# Mutating a nanobody against a bacterial acetyltransferase

The surface covered by this nanobody ran from a strand and loop near the target's N-terminus, across a neighbouring strand, to the flanking helices. It mixed hydrophobic side chains with charged ones. The target was [ribosomal protein bS18]-alanine N-acetyltransferase, from bacteria. All structures and effects on binding described here came from computational prediction, not from laboratory measurement.

Target sequence: MELITGVRPMIGKDIEEVARLERVCFSEYWSENLIRSGLDSRLDTYFVYQDHDRILGYSIIRVLADEGEIQRIAVYPNYRRQGIARKLMDAMVSFSKTRGVRAIALEVRESNEGARKLYESYGFRQEAVRKGYYHSPQEDAVIMWNREI

Starting nanobody: QVQLQESGGGLVQAGGSLRLSCAASGRTSSLEQYGWFRKAPGKEREFVAAIFPLFNFAYYADSVKGRFAFSRDNAKNTVYLQMNSLKPEDTAVYYCVALRPFTADIDDPSEYDYWGQGTQVTVSS

Computed backbone of the complex, before any changes:
């Protein structure tokens, strides 16, 4: 019986709904076709958070050898603060361990204190800054690592 | 090298139940997805279920949804398919399949790297 609430891998039938979530969450959103191409990637794994018949969030982790890189985490704005991002993080960490990942990295806007605190609670620490990495508005990225996965 | 071994097939009256087992052996630590396909005489292989054990989650073909359910025994590296309310149309050889890494094309048999030898299920009317 299909689970009705929780995190699971994205499948082909989810693409249209994830594309809608993209348009809400990002000014430079991915098209349906680009998401479909990403699902064929050998390096990237897509997860969705499903609640009954809706997808409320998704995430992407790239795994190469023993390192992971979180590429994207998105949750509908009106569903934030309900633990969805934590559930997506938990899934990515658990999955990474099954793939033999020993360290995970991510980039986050310098001003995004909420996300930075979330990542710190998962053992991520700031290691670098990438100047001008983000646009609209232009902003530096903080590069964070958890090296003890 | 992964090997899959099905068991639990047999002959059953319409309306009856069977439970199929799929035991995985070999280098199973990286298996991320299991599935079941079936082949009836004169038909192409048909998707039955895709199973994601790490997430305790499965998708079922519409023809079996509500009647078939998976379970697992992680200690034995085994997934199960409980088949209830069986119909003559369910008669087929059932194949356990597995894959690393995941596929989004869950119903495409060419996506699965590992296949069992199959177990016959026969449902008499």
């Amino acid at each position: 019986m299909e689970l009705i609430t929780g995190v699971r891998p994205m499948i082909g039938k989810d693409i249209e709904e994830v594309a809608r979530l993209e348009r809400v969450c990002f000014s430079e959103y991915w098209s349906e076709n680009l998401i479909r191409s990403g699902l064929d990637s050998r390096l990237d794994t897509y997860f969705v958070y499903q609640d009954h018949d809706r997808i409320l969030g998704y995430s992407i982790i790239r795994v190469l050898a023993d390192e992971g890189e979180i590429q994207r985490i998105a949750v509908y704005p009106n569903y934030r603060r309900q633990g969805i991002a934590r559930k997506l993080m938990d899934a990515m960490v658990s999955f990474s361990k099954t793939r033999g990942v020993r360290a995970i990295a991510l980039e986050v806007r310098e001003s995004n204190e909420g996300a930075r605190k979330l990542y710190e609670s998962y053992g991520f620490r700031q290691e670098a800054v990438r100047k001008g990495y983000y646009h609209s508005p232009q902003e530096d990225a903080v590069i964070m690592w958890n090296r003890e996965i | 090298q992964v090997q899959l071994q099905e068991s639990g097939g047999g002959l059953v009256q319409a309306g009856g139940s069977l439970r199929l087992s799929c035991a995985a052996s070999g280098r199973t630590s990286s298996l991320e997805q299991y599935g079941w396909f079936r082949k009836a005489p004169g038909k192409e292989r048909e998707f039955v279920a895709a199973i994601f054990p790490l997430f305790n989650f499965a998708y079922y073909a519409d023809s079996v949804k509500g009647r078939f359910a998976f379970s697992r025994d992680n200690a034995k590296n085994t997934v199960y398919l409980q088949m209830n309310s069986l119909k003559p149309e369910d008669t087929a050889v059932y194949y356990c399949v597995a894959l690393r890494p995941f596929t989004a094309d869950i119903d495409d048999p060419s996506e699965y790297d590992y296949w069992g030898q199959g177990t016959q299920v026969t449902v008499s009317s």

Residues are numbered sequentially along each chain, not by an antibody scheme. Each trial mutated the current lead, meaning the best binder up to that point, beginning with the starting nanobody.

## Trial 1: Phe55 to Trp, Phe57 to Asp, Asp105 to Lys

In the binder's CDR2, Phe55 lay against target Arg8, Pro9 and Phe47, and Phe57 against Arg8. In CDR3, Asp105 sat near the target's like-charged Asp40.

In the prediction, these mutations rendered the binder far less sticky toward the target, and they were dropped. No reliable pose emerged. Any relief of charge repulsion may have been outweighed by disturbing the aromatic contacts, but the effects could not be separated.

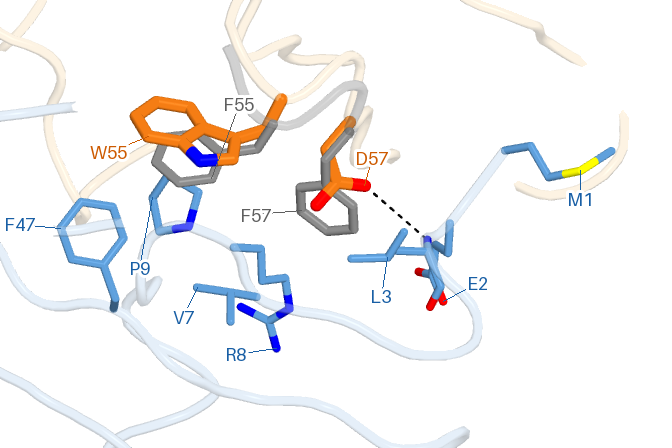
Phe55 to Trp and Phe57 to Asp, with old side chains in gray, new ones in orange, and target residues including Arg8, Pro9 and Phe47 in blue. These views use one predicted model apiece and draw its polar contacts as dashes; the description keeps to bonds found in a majority of the models.

## Trial 2: Leu99 to Ile

Binder Leu99, in CDR3, had no consistent contact with the target.

Carrying isoleucine there, the binder was improved in predicted binding and became the current lead. Ile99 made no consistent contact either, although binder Tyr60 now touched target Glu2. The β-branched side chain may have altered the loop's shape, but the local contacts did not explain the gain.

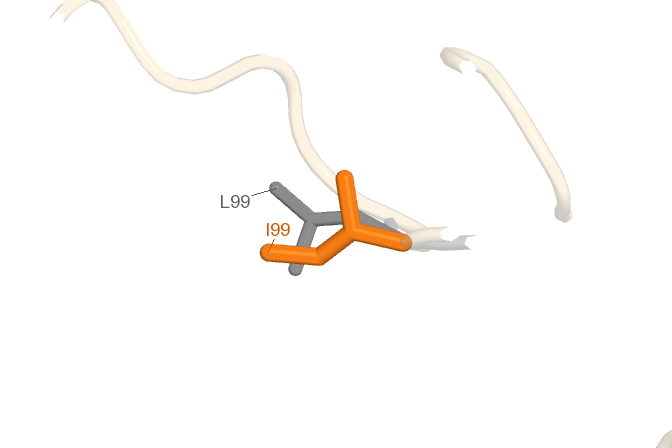
Leu99 to Ile, with no target residue near enough to be drawn.

## Trial 3: Pro101 to Arg, Ala104 to Pro, Ile106 to Pro

Within CDR3, Pro101 only grazed target Arg99. Ala104 rested on target Ile11 and Leu39 and formed a backbone-to-backbone hydrogen bond with Gly12, while binder Ile106 also touched Ile11.

The mutations yielded a binder predicted to grip the target more firmly, and all three were carried forward. The contacts stayed the same. Proline restricts backbone motion, so the loop may have been better held in its binding shape, though no single mutation could be credited.

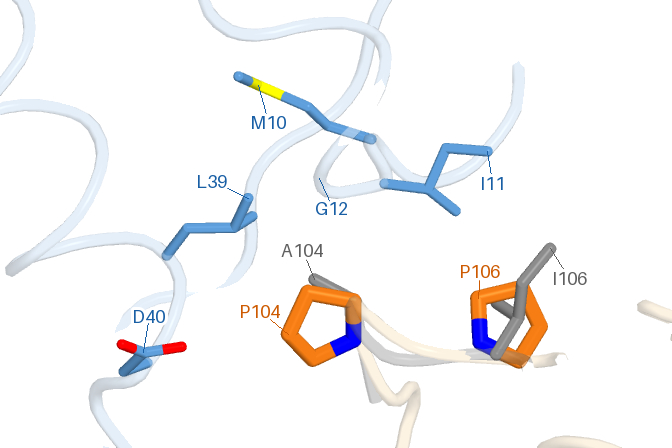
Ala104 to Pro and Ile106 to Pro, beside target Ile11, Gly12 and Leu39.

## Trial 4: Phe55 to Tyr, Phe57 to Asp, Pro104 to Ile

Binder Phe55 now covered target Val7, Arg8, Pro9 and Phe47, and Phe57 met target Ile4 and Arg8. Pro104 touched target Ile11 and Leu39 and bonded to Gly12.

As modelled, this combination left the binder much less sticky, and the current lead stayed. The variant could not be placed with confidence. Putting polar groups into the CDR2 packing surface was a plausible cause, since burying them costs favorable contacts with water.

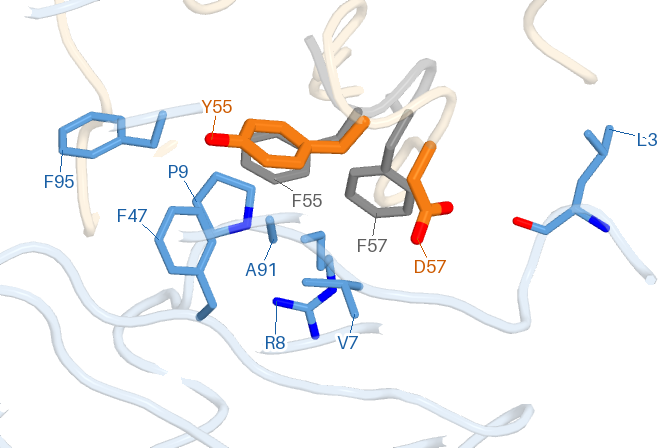
Phe55 to Tyr and Phe57 to Asp, near target Val7, Arg8, Pro9 and Phe47.

## Trial 5: Arg101 to Pro, Phe102 to Tyr, Pro104 to Ala

Two reversions accompanied a mutation of CDR3's Phe102, which nestled among target Pro9, Thr45 and Phe95. Binder Arg101 brushed target Arg99, and Pro104 met target Ile11, Gly12 and Leu39.

With these mutations, predicted binding was impaired relative to the current lead. The reverted positions kept their contacts. Tyr102 gained a hydrogen bond to the backbone of target Tyr46 but lost contact with Phe95. That exchange, the reversions, or both could have been responsible.

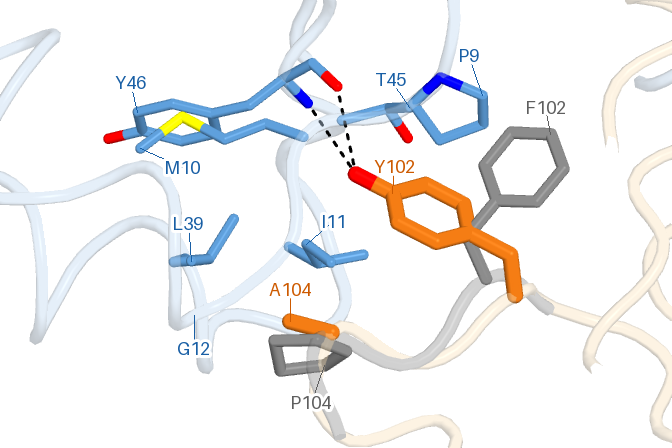
Pro104 to Ala and Phe102 to Tyr, with target Pro9, Gly12, Leu39, Thr45 and Tyr46.

## Trial 6: Phe52 to Lys

The ring of Phe52, in the binder's CDR2, rested on target Pro9.

Lysine yielded a binder expected to grip far less firmly than the current lead. There was no trustworthy pose to inspect. Aromatic faces pack well against proline, and a flexible cation was probably a poor substitute, especially near target Arg8.

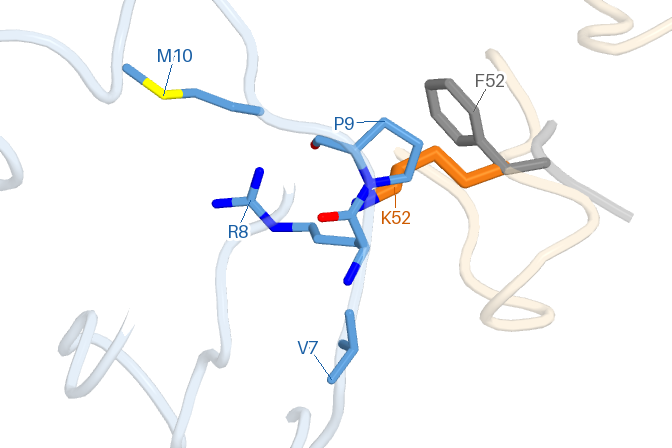
Phe52 to Lys, laid onto the earlier design's pose, with target Val7, Arg8, Pro9 and Met10.

## Trial 7: Phe52 to Asn

The same binder ring over target Pro9 was exchanged for a small, neutral amide.

Asparagine also rendered the binder far less sticky in the prediction, again without a dependable pose. Positive charge therefore could not explain both results, and loss of the ring was the likelier common cause. Phe52 stayed.

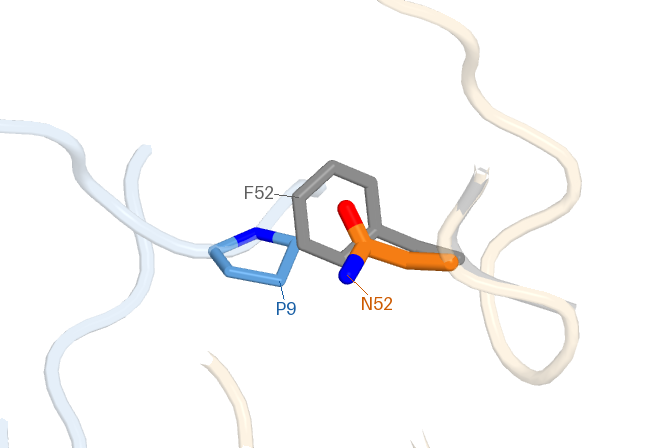
Phe52 to Asn, beside target Pro9.

## Trial 8: Pro104 to Ile

Binder Pro104, which touched target Ile11 and Leu39 and hydrogen-bonded to Gly12, was now mutated alone.

Carrying Ile104, the binder was essentially unchanged in computed binding, so the current lead kept proline. The Gly12 bond and Leu39 contact survived, while Ile11 was released. Binder Phe57 gained target Leu3 and Gly6, and Phe55 lost target Val7 and Arg8. This tolerance suggested that the CDR2 mutations drove the loss in trial 4.

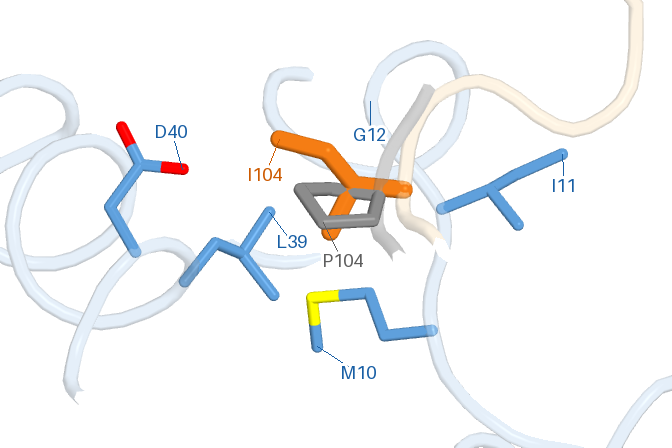
Pro104 to Ile, with target Ile11, Gly12 and Leu39.

## Trial 9: Tyr59 to Gly

Tyr59, in CDR2, lay along target Ile11 and Lys13 and hydrogen-bonded to the lysine.

Glycine gave a binder predicted to hold the target less firmly, and it was not kept. Position 59 no longer made steady contact, and binder Phe55 lost target Val7 and Arg8, although Phe57 gained target Gly6. The missing side chain probably mattered, perhaps along with glycine's extra flexibility.

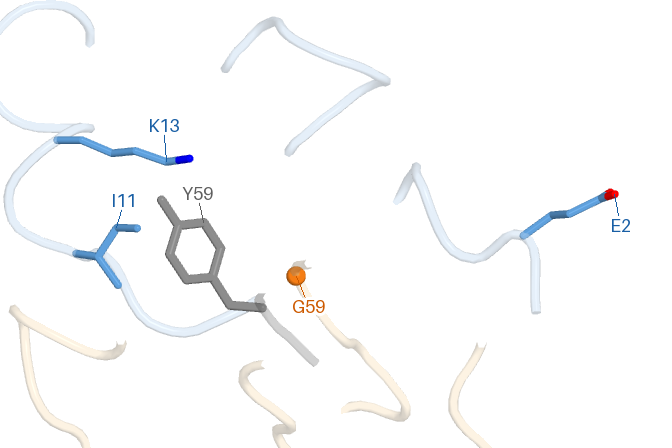
Tyr59 to Gly, near target Glu2, Ile11 and Lys13.

## Trial 10: Phe55 to Leu, Phe102 to Leu, Thr103 to Phe

Binder Phe55 and Phe102 shared target Pro9, the former also reaching Val7, Arg8 and Phe47, the latter Thr45 and Phe95. Binder Thr103 only skimmed target Ile11.

In the model, the mutations made the binder far less sticky than the current lead, with no convincing placement. Leucine is hydrophobic but lacks a flat face, which may have loosened the packing. Added bulk at position 103 was another possible cause.

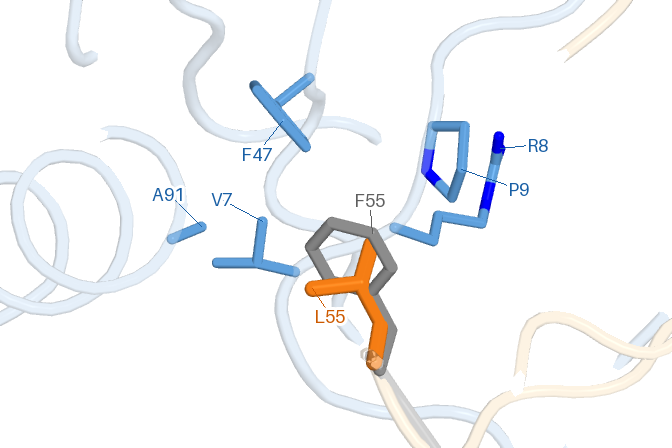
Phe55 to Leu, among target Val7, Arg8, Pro9, Phe47 and Ala91.

## Trial 11: Phe52 to Ile, Leu54 to Tyr, Phe102 to Leu

Leu54, in CDR2, leaned on a target helix at Ser94, Phe95 and Thr98. Binder Phe52 touched target Pro9, and Phe102 touched target Pro9, Thr45 and Phe95.

With this set, the binder was impaired in predicted binding and was set aside. Ile52 and Leu102 touched only target Pro9. Tyr54 hydrogen-bonded to the backbone of target Ser94 but lost Phe95, and binder Phe55 lost target Val7 and Arg8. As in trial 5, a new hydrogen bond apparently failed to offset the other changes.

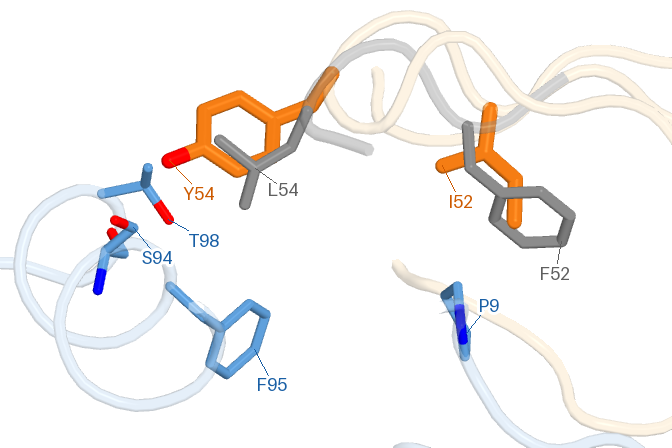
Leu54 to Tyr and Phe52 to Ile, with target Pro9, Ser94, Phe95 and Thr98.

## Trial 12: Phe52 to Tyr

This mutation added a hydroxyl to the binder ring lying on target Pro9.

It yielded a binder computed to grip more firmly, which became the current lead. Tyr52 kept target Pro9 and also reached Arg8. Binder Phe57 gained target Gly6 and Gln50, and framework Lys65 formed a salt bridge with target Asp53, while binder Phe55 gave up target Val7 and Arg8. Tyrosine probably preserved the ring packing while extending its reach.

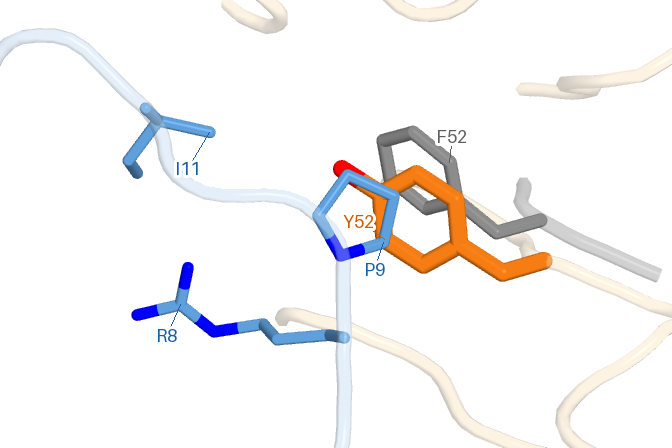
Phe52 to Tyr, beside target Arg8, Pro9 and Ile11.

## Trial 13: Phe102 to Val, Pro104 to Tyr, Pro106 to Phe

In the current lead, Phe102 still met target Pro9, Thr45 and Phe95. Pro104 engaged target Gly12 and Leu39, and Pro106 rested on target Ile11.

These mutations were predicted to render the binder much less sticky, and no credible pose was found. Shrinking one side chain while replacing both prolines with bulky aromatics may have spoiled the fit of CDR3.

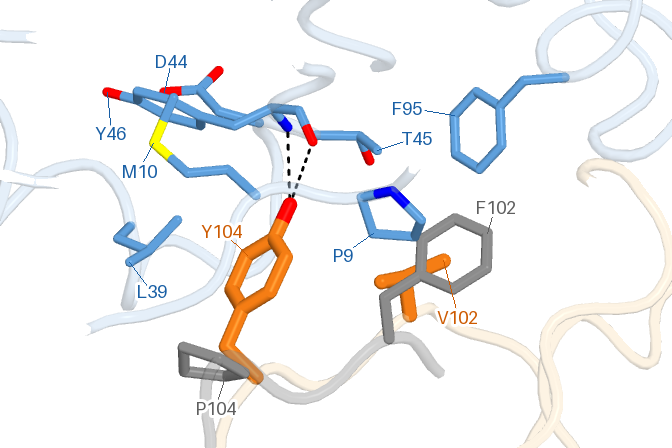
Pro104 to Tyr and Phe102 to Val, near target Pro9, Leu39, Thr45 and Phe95.

## Trial 14: Leu54 to Phe, Phe57 to Asp, Pro104 to Lys

Binder Phe57 now spanned target Ile4, Thr5, Gly6, Arg8 and Gln50. Leu54 lay on the target helix around Phe95, and Pro104 against target Gly12 and Leu39.

Carrying these mutations, the binder was greatly impaired in modelled binding. Phe54 kept the helix contacts, and Lys104 even added a salt bridge with target Asp40, but Asp57 retained only target Arg8. That lost packing was the main suspect, although Asp57 was never tested alone.

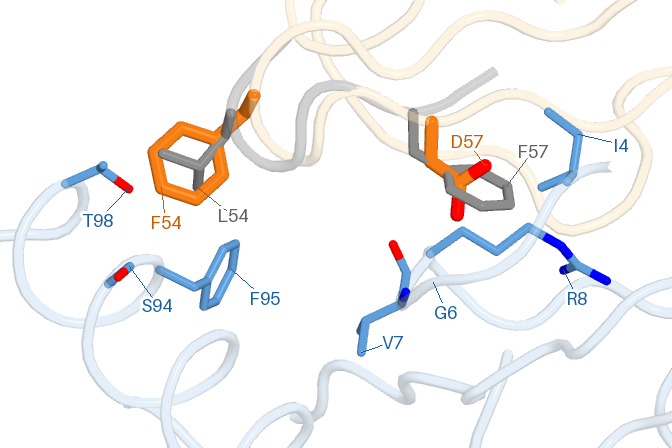
Phe57 to Asp and Leu54 to Phe, with target Ile4, Arg8, Ser94, Phe95 and Thr98.

## Trial 15: Tyr52 to Ala, Phe57 to Val, Pro104 to Thr

Binder Tyr52 covered target Arg8 and Pro9, Phe57 lay across the target's N-terminal stretch and Gln50, and Pro104 met target Gly12 and Leu39.

The resulting binder was expected to grip far less firmly than the current lead. Ala52 lost target Arg8, and Val57 lost target Ile4 and Gln50. Thr104 kept the existing contacts, and binder Phe55 regained target Val7 and Arg8. Removing both rings probably left too little packing surface.

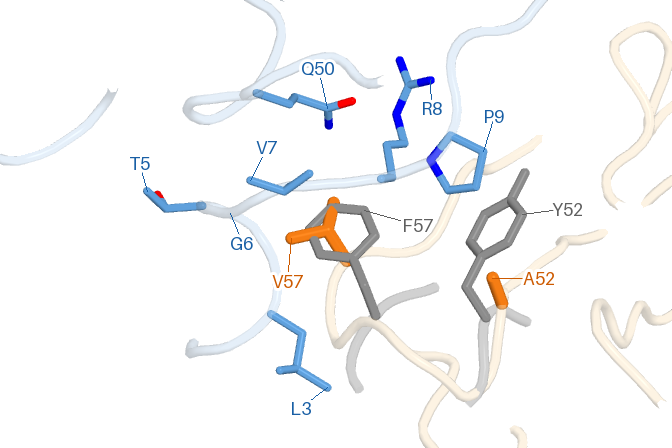
Phe57 to Val and Tyr52 to Ala, near target Thr5, Gly6, Arg8, Pro9 and Gln50.

## Trial 16: Pro106 to Phe

Pro106, in the binder's CDR3, sat against target Ile11.

Phenylalanine left the binder far less sticky in the prediction and was rejected. It still touched Ile11, but the pose shifted. Binder Glu32 gained contacts with target Phe95 and Thr98, while Tyr52, Leu54 and Phe57 lost target Arg8, Thr98 and Gly6, respectively. The large ring may have forced the binder to sit differently.

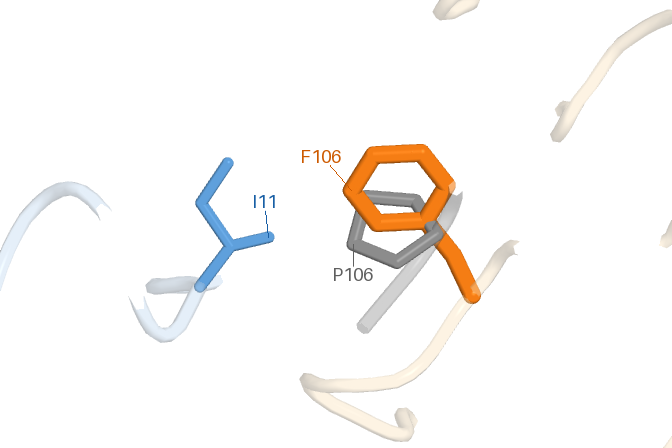
Pro106 to Phe, beside target Ile11.

## Trial 17: Leu54 to Ser

Binder Leu54 offered a hydrophobic side chain to target Ser94, Phe95 and Thr98.

With serine there, predicted binding was severely impaired relative to the current lead. Ser54 made no lasting contact and the binder moved, with Tyr52, Phe55 and Phe57 losing target Arg8, Ala91 and Gly6, respectively, despite gains elsewhere. Serine was probably too short and polar to brace CDR2 against the helix.

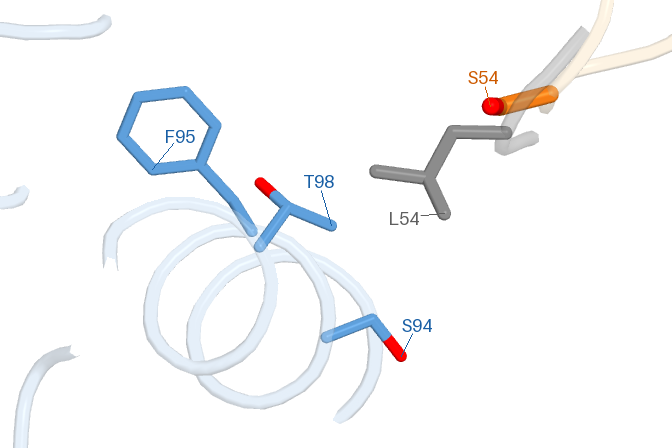
Leu54 to Ser, with target Ser94, Phe95 and Thr98.

## Trial 18: Tyr52 to Glu

This mutation put a negative charge where binder Tyr52 had touched target Arg8 and Pro9.

Glutamate yielded a binder predicted to grip much less firmly. It touched Pro9 but formed no salt bridge with Arg8. The pose shifted, binder Leu54 left target Ser94 and Thr98, and binder Glu32 lost its salt bridge with target Arg99. A complementary charge apparently could not replace the ring.

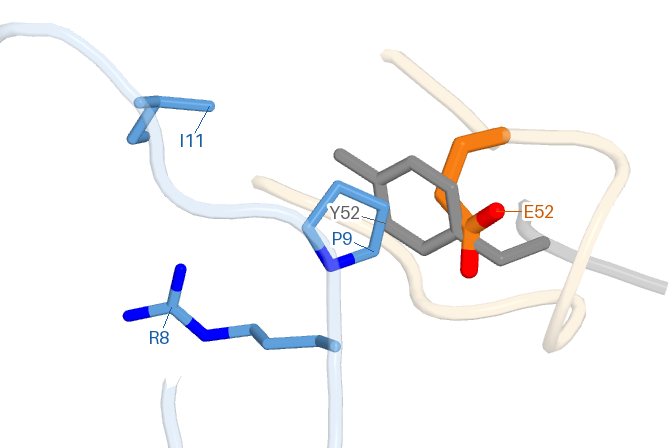
Tyr52 to Glu, near target Arg8, Pro9 and Ile11.

## What this target wants from a binder

The best design came from trial 12 and carried Phe52 to Tyr, Leu99 to Ile, Pro101 to Arg, Ala104 to Pro and Ile106 to Pro. Its predicted binding was far better than the starting nanobody's, and its interface was confidently modelled.

Final sequence: QVQLQESGGGLVQAGGSLRLSCAASGRTSSLEQYGWFRKAPGKEREFVAAIYPLFNFAYYADSVKGRFAFSRDNAKNTVYLQMNSLKPEDTAVYYCVAIRRFTPDPDDPSEYDYWGQGTQVTVSS

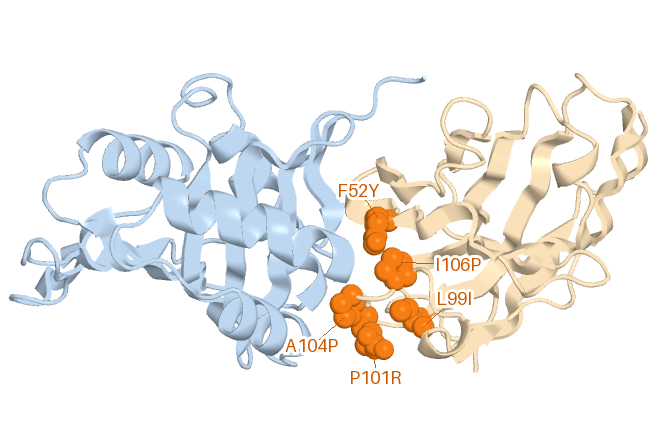
The whole final complex, with the target pale blue, the binder pale orange, and side chains that differ from the start as orange spheres.

The predictions favored aromatic rings around target Pro9, supplied by binder Tyr52, Phe55 and Phe102, with Phe57 across the adjoining strands. The evidence was firmest at position 52, where tyrosine surpassed phenylalanine; the other three changed only in combinations. They also favored hydrophobic Leu54 against the target helix and Tyr59 over target Ile11.

In CDR3, they favored Ile99 and, as a group, Arg101, Pro104 and Pro106. Position 104 accepted isoleucine too, keeping its backbone bond to target Gly12. Binder Glu32, Lys65 and Asp107 formed salt bridges with target Arg99, Asp53 and Lys13, respectively, though their contributions were not tested directly.

The predictions argued against lysine, asparagine or glutamate at binder position 52, serine at 54, glycine at 59, phenylalanine at 106 and, less certainly, aspartate at 57. Overall, they favored preserving close hydrophobic and aromatic packing over trading it for a new hydrogen bond or salt bridge.